The target was the FAD assembly factor SdhE from Ketobacter alkanivorans: MSNQNLSQEEHVRRLRWQCRRGIKEVEVLLLPFFEERYPELSADDKLLFEKLLDQHDVEMFEWFTHRSRPEQPDLAHIVAMVLNRVGT

The starting design was a minibinder of 63 residues: SSSSEEEDEEVLRSFRKILKSVARYIRKRLRDGDGDDDYIKEAREVYKRWVKYYLDFLRRRRQ

Here is the predicted structure of the unmutated complex.
């Protein structure tokens, strides 16, 4: 296999690491979403999830607990997807 | 009034989905034999905090 495959594995490991957060209430929503839903997201939604991971823990905590809403519509979209995750 | 009630119901449904999701995640970690009792204990405390946030929202809407 090529360096491209190793780079993709490194990318996935990096994203999984980014799902680990200082605020555990946020982490317990991000990790299962990453494991269960992220692989099947559209390319655009994958980029939005990566943008979500760049946000600060406190902002995500307030969004996930419904204490505030994201000002940017694209962040609001991916937050809704995380919160509306279908479980099995 | 009606719009506010619909928004509250959506928030309540969101909290219920979150609680189910966290509980499933904890159960999966237990089944997979993680073996890290401290991690499992922490996850259960996080679940309890999510229950508190849900109950706090319920109390706030009655005001």
């Amino acid at each position: 296999m090529s360096n491209q495959n190793l780079s993709q594995e490194e990318h996935v490991r990096r994203l999984r690491w980014q799902c680990r957060r200082g605020i555990k209430e946020v982490e317990v929503l991000l990790l299962p979403f990453f494991e269960e839903r992220y692989p099947e997201l559209s390319a655009d939604d994958k980029l939005l999830f990566e943008k979500l991971l760049d946000q600060h823990d406190v902002e995500m905590f307030e969004w996930f607990t419904h204490r505030s809403r994201p000002e940017q519509p694209d962040l609001a979209h991916i937050v809704a997807m995380v919160l509306n995750r279908v479980g099995t | 009034s009606s719009s506010s009630e619909e928004e509250d119901e959506e928030v309540l449904r969101s909290f219920r989905k979150i609680l189910k999701s966290v509980a499933r995640y904890i159960r999966k970690r237990l089944r997979d034999g993680d073996g890290d009792d401290d991690y499992i204990k922490e996850a259960r405390e996080v679940y309890k905090r999510w229950v508190k946030y849900y109950l706090d929202f319920l109390r706030r809407r009655r005001q």

The site combined a helical stretch of the target, running from K24 to E36, with target F61 to H66 and L83 to R85. The binder met it with two helices. On the first, V11, S14 and F15 gathered around target H66, while I18, V22 and Y25 lay against target L29, V28 and P32, respectively. On the second, V46, R49, W50 and Y53 surrounded target E25.

All structures and binding outcomes described here were computed, not measured. Each variant was built on the best design so far, called the incumbent, and compared with it.

The binder bearing V11Y, on the first helix, was predicted to underperform the incumbent. Tyrosine touched target H66 as valine had, and binder E7 gained a salt bridge with target R69, so no lost contact explained the decline. A large ring may simply have suited this position less well than a compact side chain. The starting design stayed in place.

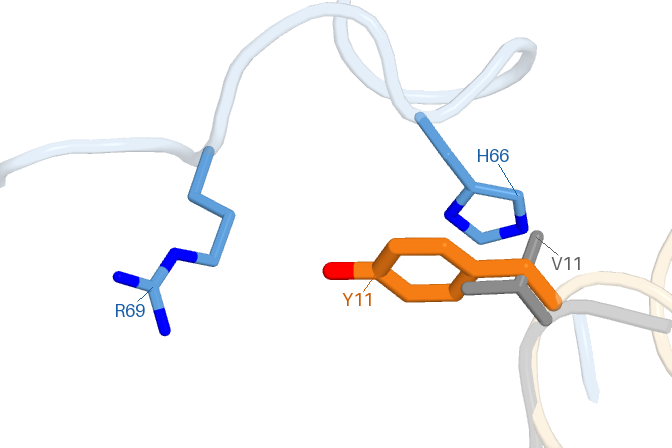
V11Y near target H66 and R69, with the old side chain in gray, the new one in orange and target residues in blue. Here and below, any dashes link polar atoms that lie close in one sampled model; the text counts only contacts that most of the models share.

Computationally, the binder carrying F15W and I18L bound far less favorably than the incumbent. Both first-helix positions kept their partners: target T65 and H66 for residue 15, and target L29 and L83 for residue 18. Tryptophan is bulkier than phenylalanine, and leucine branches differently from isoleucine, so the same neighbors may have concealed a poorer fit. Neither change could be blamed alone, and both were dropped.

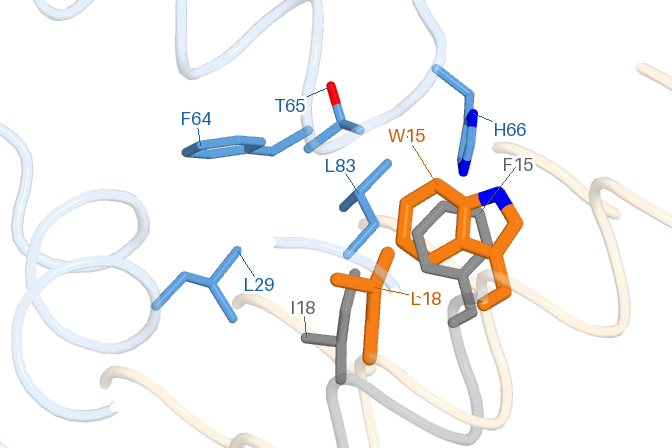
F15W and I18L beside target L29, F64, T65, H66 and L83.

Predicted binding of the variant with S14Y and Y53F was severely impaired. Binder S14 had hydrogen-bonded to target H66, and binder Y53 to target E25. The variant could not be placed reliably on the target, so its contacts were unknown. Replacing a small serine with a ring could have crowded one helix, while removing the tyrosine hydroxyl took a hydrogen-bonding group from the other. The pair was discarded.

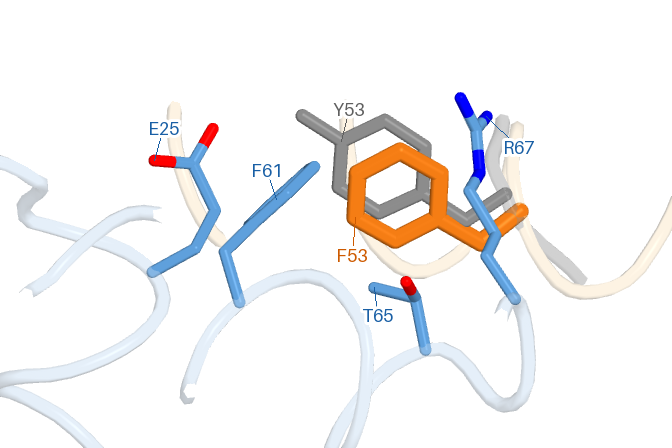
Y53F with target E25, F61, T65 and R67.

After V11T and K28R, the computed affinity for the target was about the same. Threonine, which is close to valine in size and shape, maintained the contact with target H66. Farther along the first helix, binder K28 had lacked a steady partner, whereas arginine formed a salt bridge with target E36. The combination offered no clear advantage, and the incumbent stood.

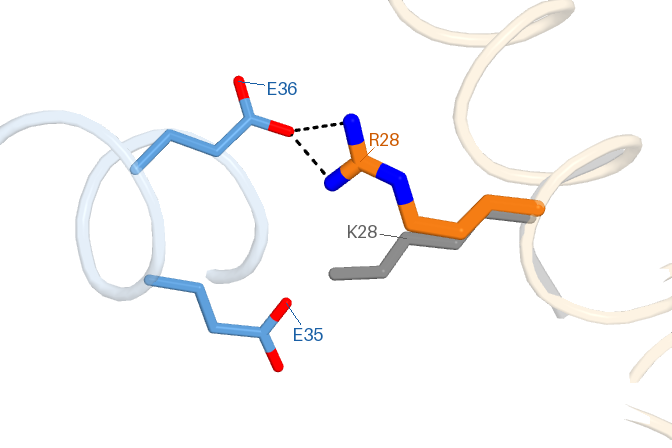
K28R near target E35 and E36.

Relative to the incumbent, V11L with K17H was predicted to strongly disfavor complex formation. Leucine still touched target H66. Histidine rested against target N84 and hydrogen-bonded to its backbone, where lysine had also made a hydrogen bond to that residue. Binder S14, however, lost its close packing with target H66. The pair may have disturbed how the first helix sat against these loops, and it was not kept.

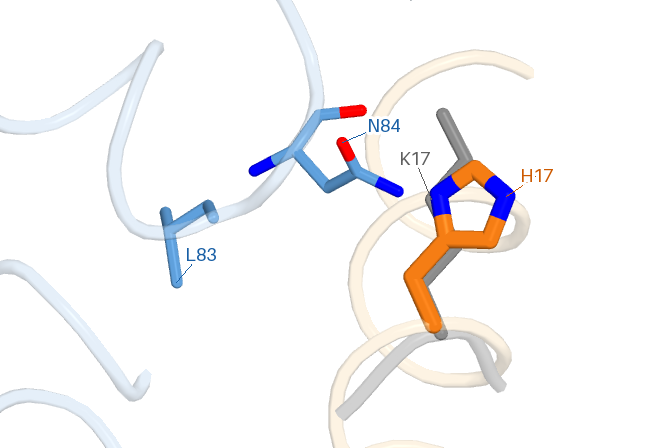
K17H beside target L83 and N84.

The binder bearing K28R alone performed much like the incumbent in the predictions. Arginine now paired with target E35 and E36, where lysine had made no steady contact. Salt bridges exposed to water often contribute little, because the charges are already well solvated and a flexible side chain must be immobilized. That may have applied here, and lysine was retained.

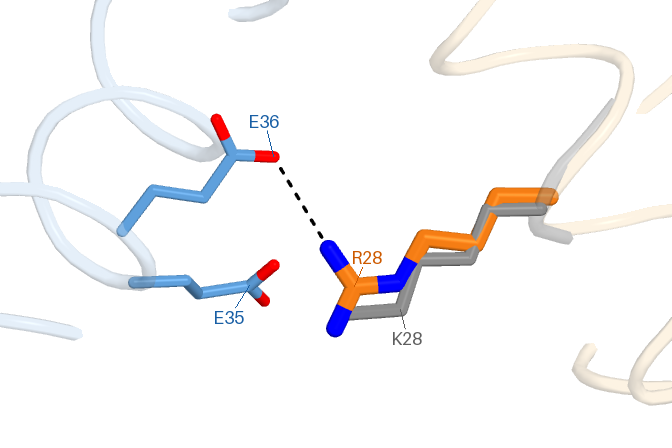
K28R with target E35 and E36.

Computationally, the binder carrying K17P and R49I bound much more poorly than the incumbent. No dependable bound arrangement emerged. Proline within a helix lacks the backbone NH needed for helical hydrogen bonding, and it could not reproduce the lysine's bond to target N84. Isoleucine, on the second helix, removed the charge that had paired with target E25. Either could have been costly, and neither was carried forward.

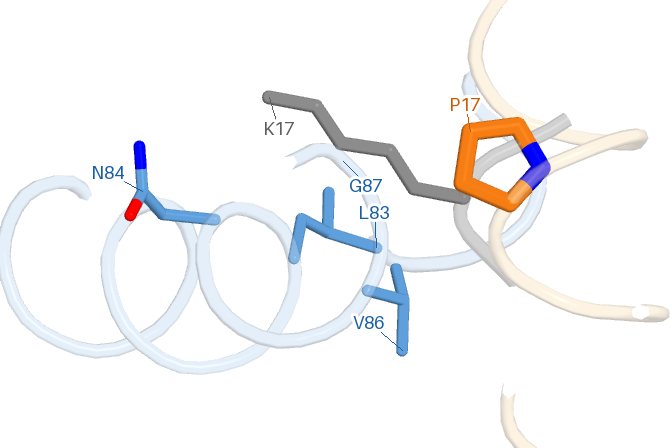
K17P near target L83, N84, V86 and G87.

The S14V variant showed greatly impaired predicted binding. Serine had both touched and hydrogen-bonded to target H66, whereas valine lost that residue and contacted target L83 instead. This single change suggested that binder position 14 needed a small polar group directed at the histidine, a reading also consistent with the earlier variant containing S14Y. Serine stayed.

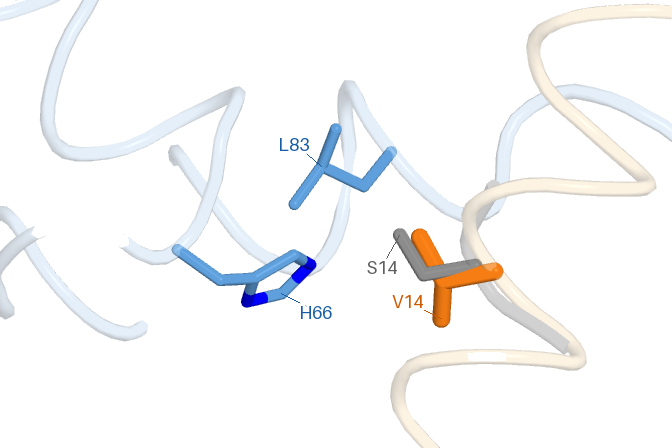
S14V with target H66 and L83.

After Y53R, the predicted affinity was far lower. Tyrosine had hydrogen-bonded to target E25 while lying against target F61 and T65. Arginine made a salt bridge with E25 and still reached F61, but lost T65. Binder F15 also lost target T65, and binder W50 lost its hydrogen bond to the backbone of target E25. The tyrosine therefore seemed to support a local network that a complementary charge could not replace, and it was retained.

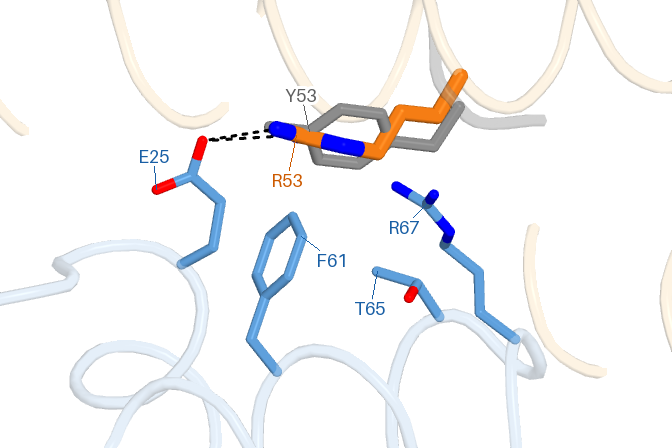
Y53R among target E25, F61, T65 and R67.

Relative to the incumbent, Y25F was predicted to favor complex formation. The binder's tyrosine had touched only target P32, but phenylalanine lay against target V28, L31 and P32. Without a hydroxyl to keep solvated, the ring could presumably settle farther into this nonpolar patch. On the second helix, binder Y39 gained a hydrogen bond to target E27, although binder R49 lost some contact with target E25. This variant became the incumbent.

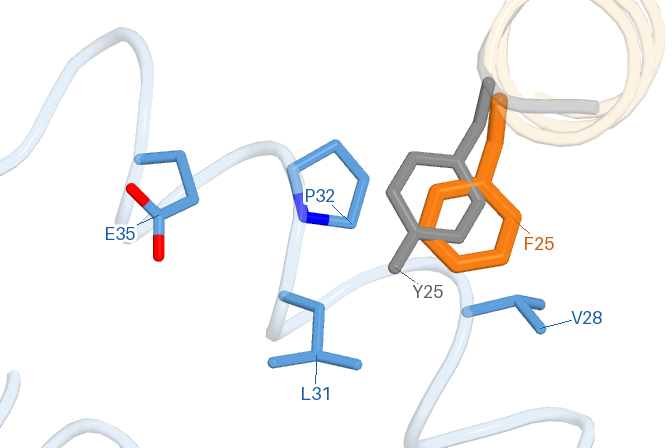
Y25F beside target V28, L31, P32 and E35.

The binder bearing V46A and R61I was predicted to outperform the new incumbent. Valine had touched target K24, E25 and V28, and alanine kept K24 and V28. Meanwhile, binder E42 gained a salt bridge with target K24, and binder R49 recovered its close contact with target E25. A smaller residue 46 may have let the second helix sit more snugly. Binder residue 61 had no steady partner before or after, but its contribution could not be separated. Both changes joined Y25F in the incumbent.

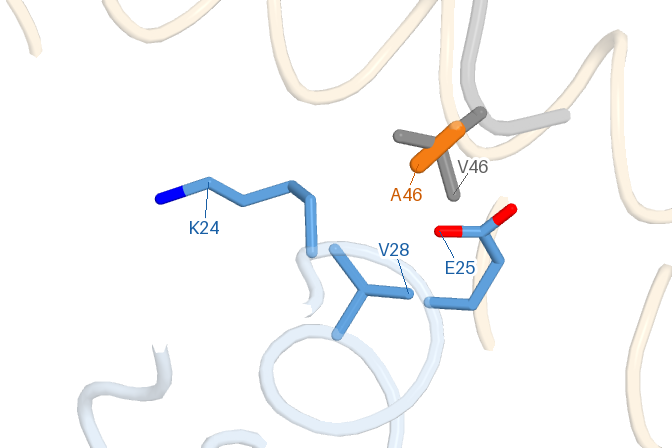
V46A with target K24, E25 and V28.

Computationally, the binder carrying V11I and L30E bound comparably to the incumbent. Isoleucine preserved valine's contact with target H66, and binder residue 30 made no steady target contact as either leucine or glutamate. Additional contacts elsewhere, including a salt bridge from binder E7 to target R69, brought no evident benefit. Neither change was adopted.

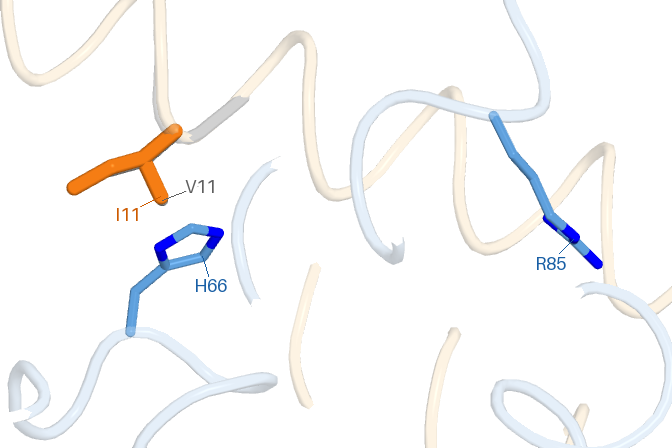
V11I near target H66 and R85.

Predicted binding of the R13E variant was essentially unchanged. Neither side chain at this first-helix position engaged the target steadily, which probably explained why reversing the charge mattered so little. Binder F15 lost its contact with target H66 without an evident penalty. The incumbent remained.

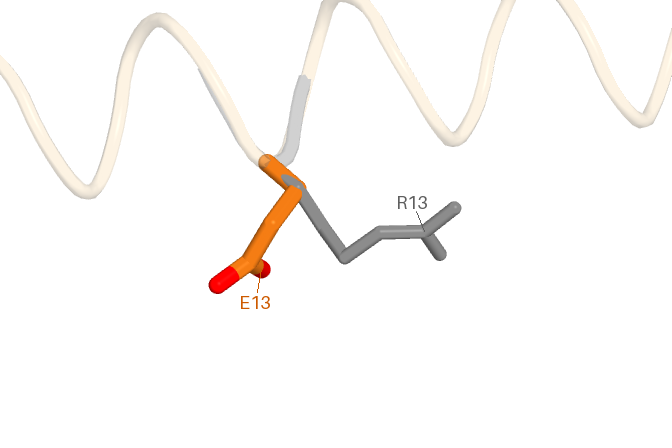
R13E, with no target residue close enough to be drawn.

After F25G and W50I, the computed affinity dropped sharply. Glycine, which also tends to destabilize helices, gave up the ring's contacts with target V28, L31 and P32. Isoleucine still touched target E25, but lost the tryptophan's hydrogen bond to that backbone and its reach to target L29, F64 and T65. Binder Y39 also lost its bond to target E27. Stripping an aromatic side chain from each helix probably left the interface poorly filled, though their shares were unresolved. Both changes were rejected.

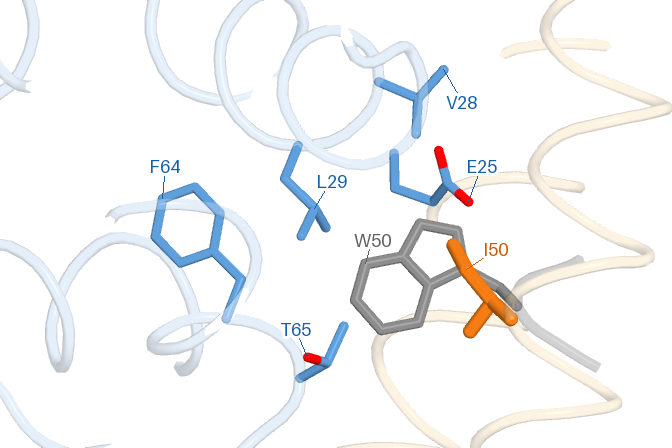
W50I with target E25, V28, L29, F64 and T65.

Relative to the incumbent, V11I alone left predicted complex formation largely unaffected. Isoleucine again took over the contact with target H66, and valine was kept. Across the variants, valine, threonine and isoleucine were compatible with this position, whereas tyrosine and leucine appeared in poorer designs. This hinted at a preference for branching at the beta carbon, although leucine had been tested only alongside K17H.

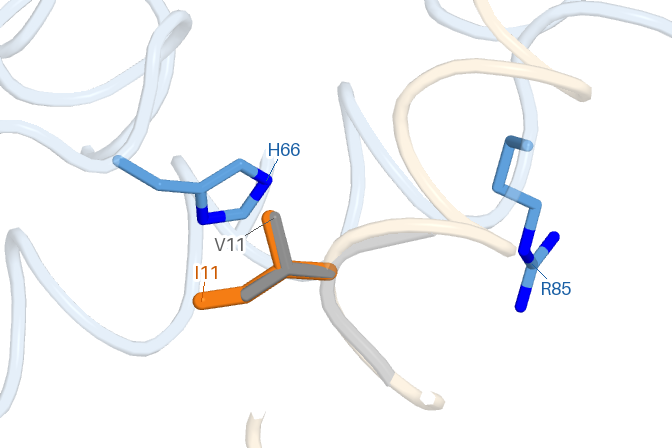
V11I beside target H66 and R85.

The binder bearing R24N and W50Y was predicted to perform about as well as the incumbent. Asparagine gave up the salt bridge that binder R24 had by then formed with target E36. Tyrosine no longer reached target L29 or F64, but it touched target E25 and T65 and preserved the hydrogen bond to the E25 backbone. An aromatic ring with a hydrogen-bond donor thus seemed sufficient at position 50, and the isoleucine tried earlier had offered neither feature. The incumbent was retained.

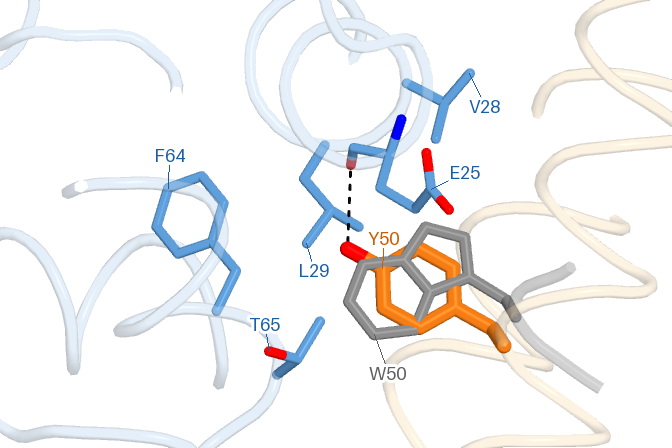
W50Y among target E25, V28, L29, F64 and T65.

Computationally, the binder carrying E10A and K52I bound on a par with the incumbent. Binder E10 had only grazed target R85, and alanine made no steady contact. Residue 52, on the second helix, had no regular partner in either form. With so little interface involved, the neutral result was unsurprising, and the pair was set aside.

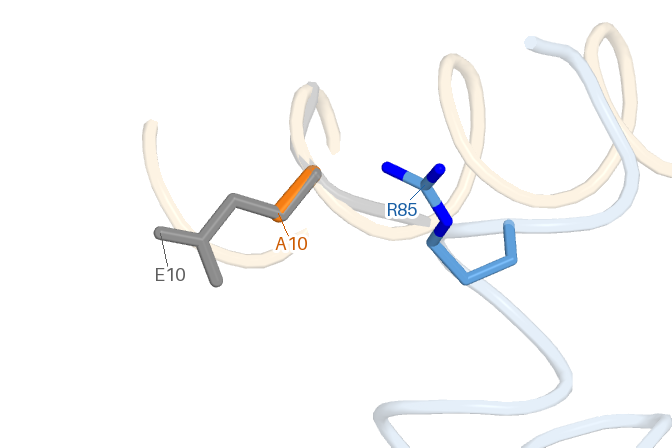
E10A near target R85.

Predicted binding of the A46R variant was heavily impaired. Arginine touched target K24 and V28, as alanine had, but binder Y39 lost its hydrogen bond to target E27. A long, positive side chain beside target K24 could have caused both crowding and repulsion. This fitted the earlier suggestion that position 46 favored a small residue, and alanine stayed.

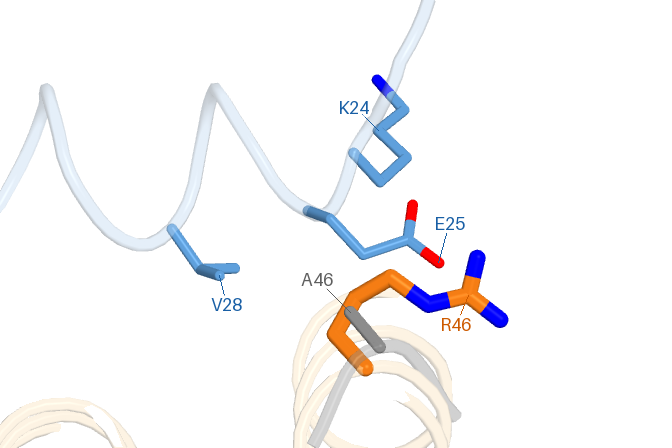
A46R with target K24, E25 and V28.

The best design overall carried Y25F, V46A and R61I. It was predicted to bind better than the starting design, through a confidently modelled interface.

Its sequence was: SSSSEEEDEEVLRSFRKILKSVARFIRKRLRDGDGDDDYIKEAREAYKRWVKYYLDFLRRIRQ

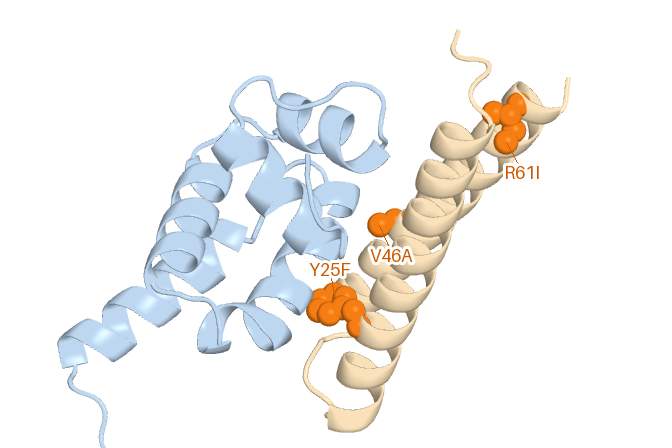
The whole final complex, with the target in pale blue, the binder in pale orange and the side chains that differ from the start as orange spheres.

The predictions favored a binder that combined close nonpolar fit with well-placed hydrogen bonds. On the first helix, this meant phenylalanine at 25 against target V28, L31 and P32, serine at 14 bonded to target H66, and a beta-branched residue at 11. F15 and I18 were best left as they were, against target T65 and H66 and target L29 and L83, respectively. On the second helix, the favored arrangement surrounded target E25 with tyrosine at 53, a hydrogen-bonding aromatic at 50 and the positive charge of R49, although R49 was never changed alone. A small residue at 46 suited target K24 and V28, with binder Y39 and E42 reaching target E27 and K24 nearby.

The predictions argued against tyrosine at binder position 11, valine at 14 and arginine at 46 or 53. Variants that put proline or glycine into the first helix also fared badly, though always with a second change. Extra salt bridges at the rim, and most changes away from the interface, offered little predicted gain.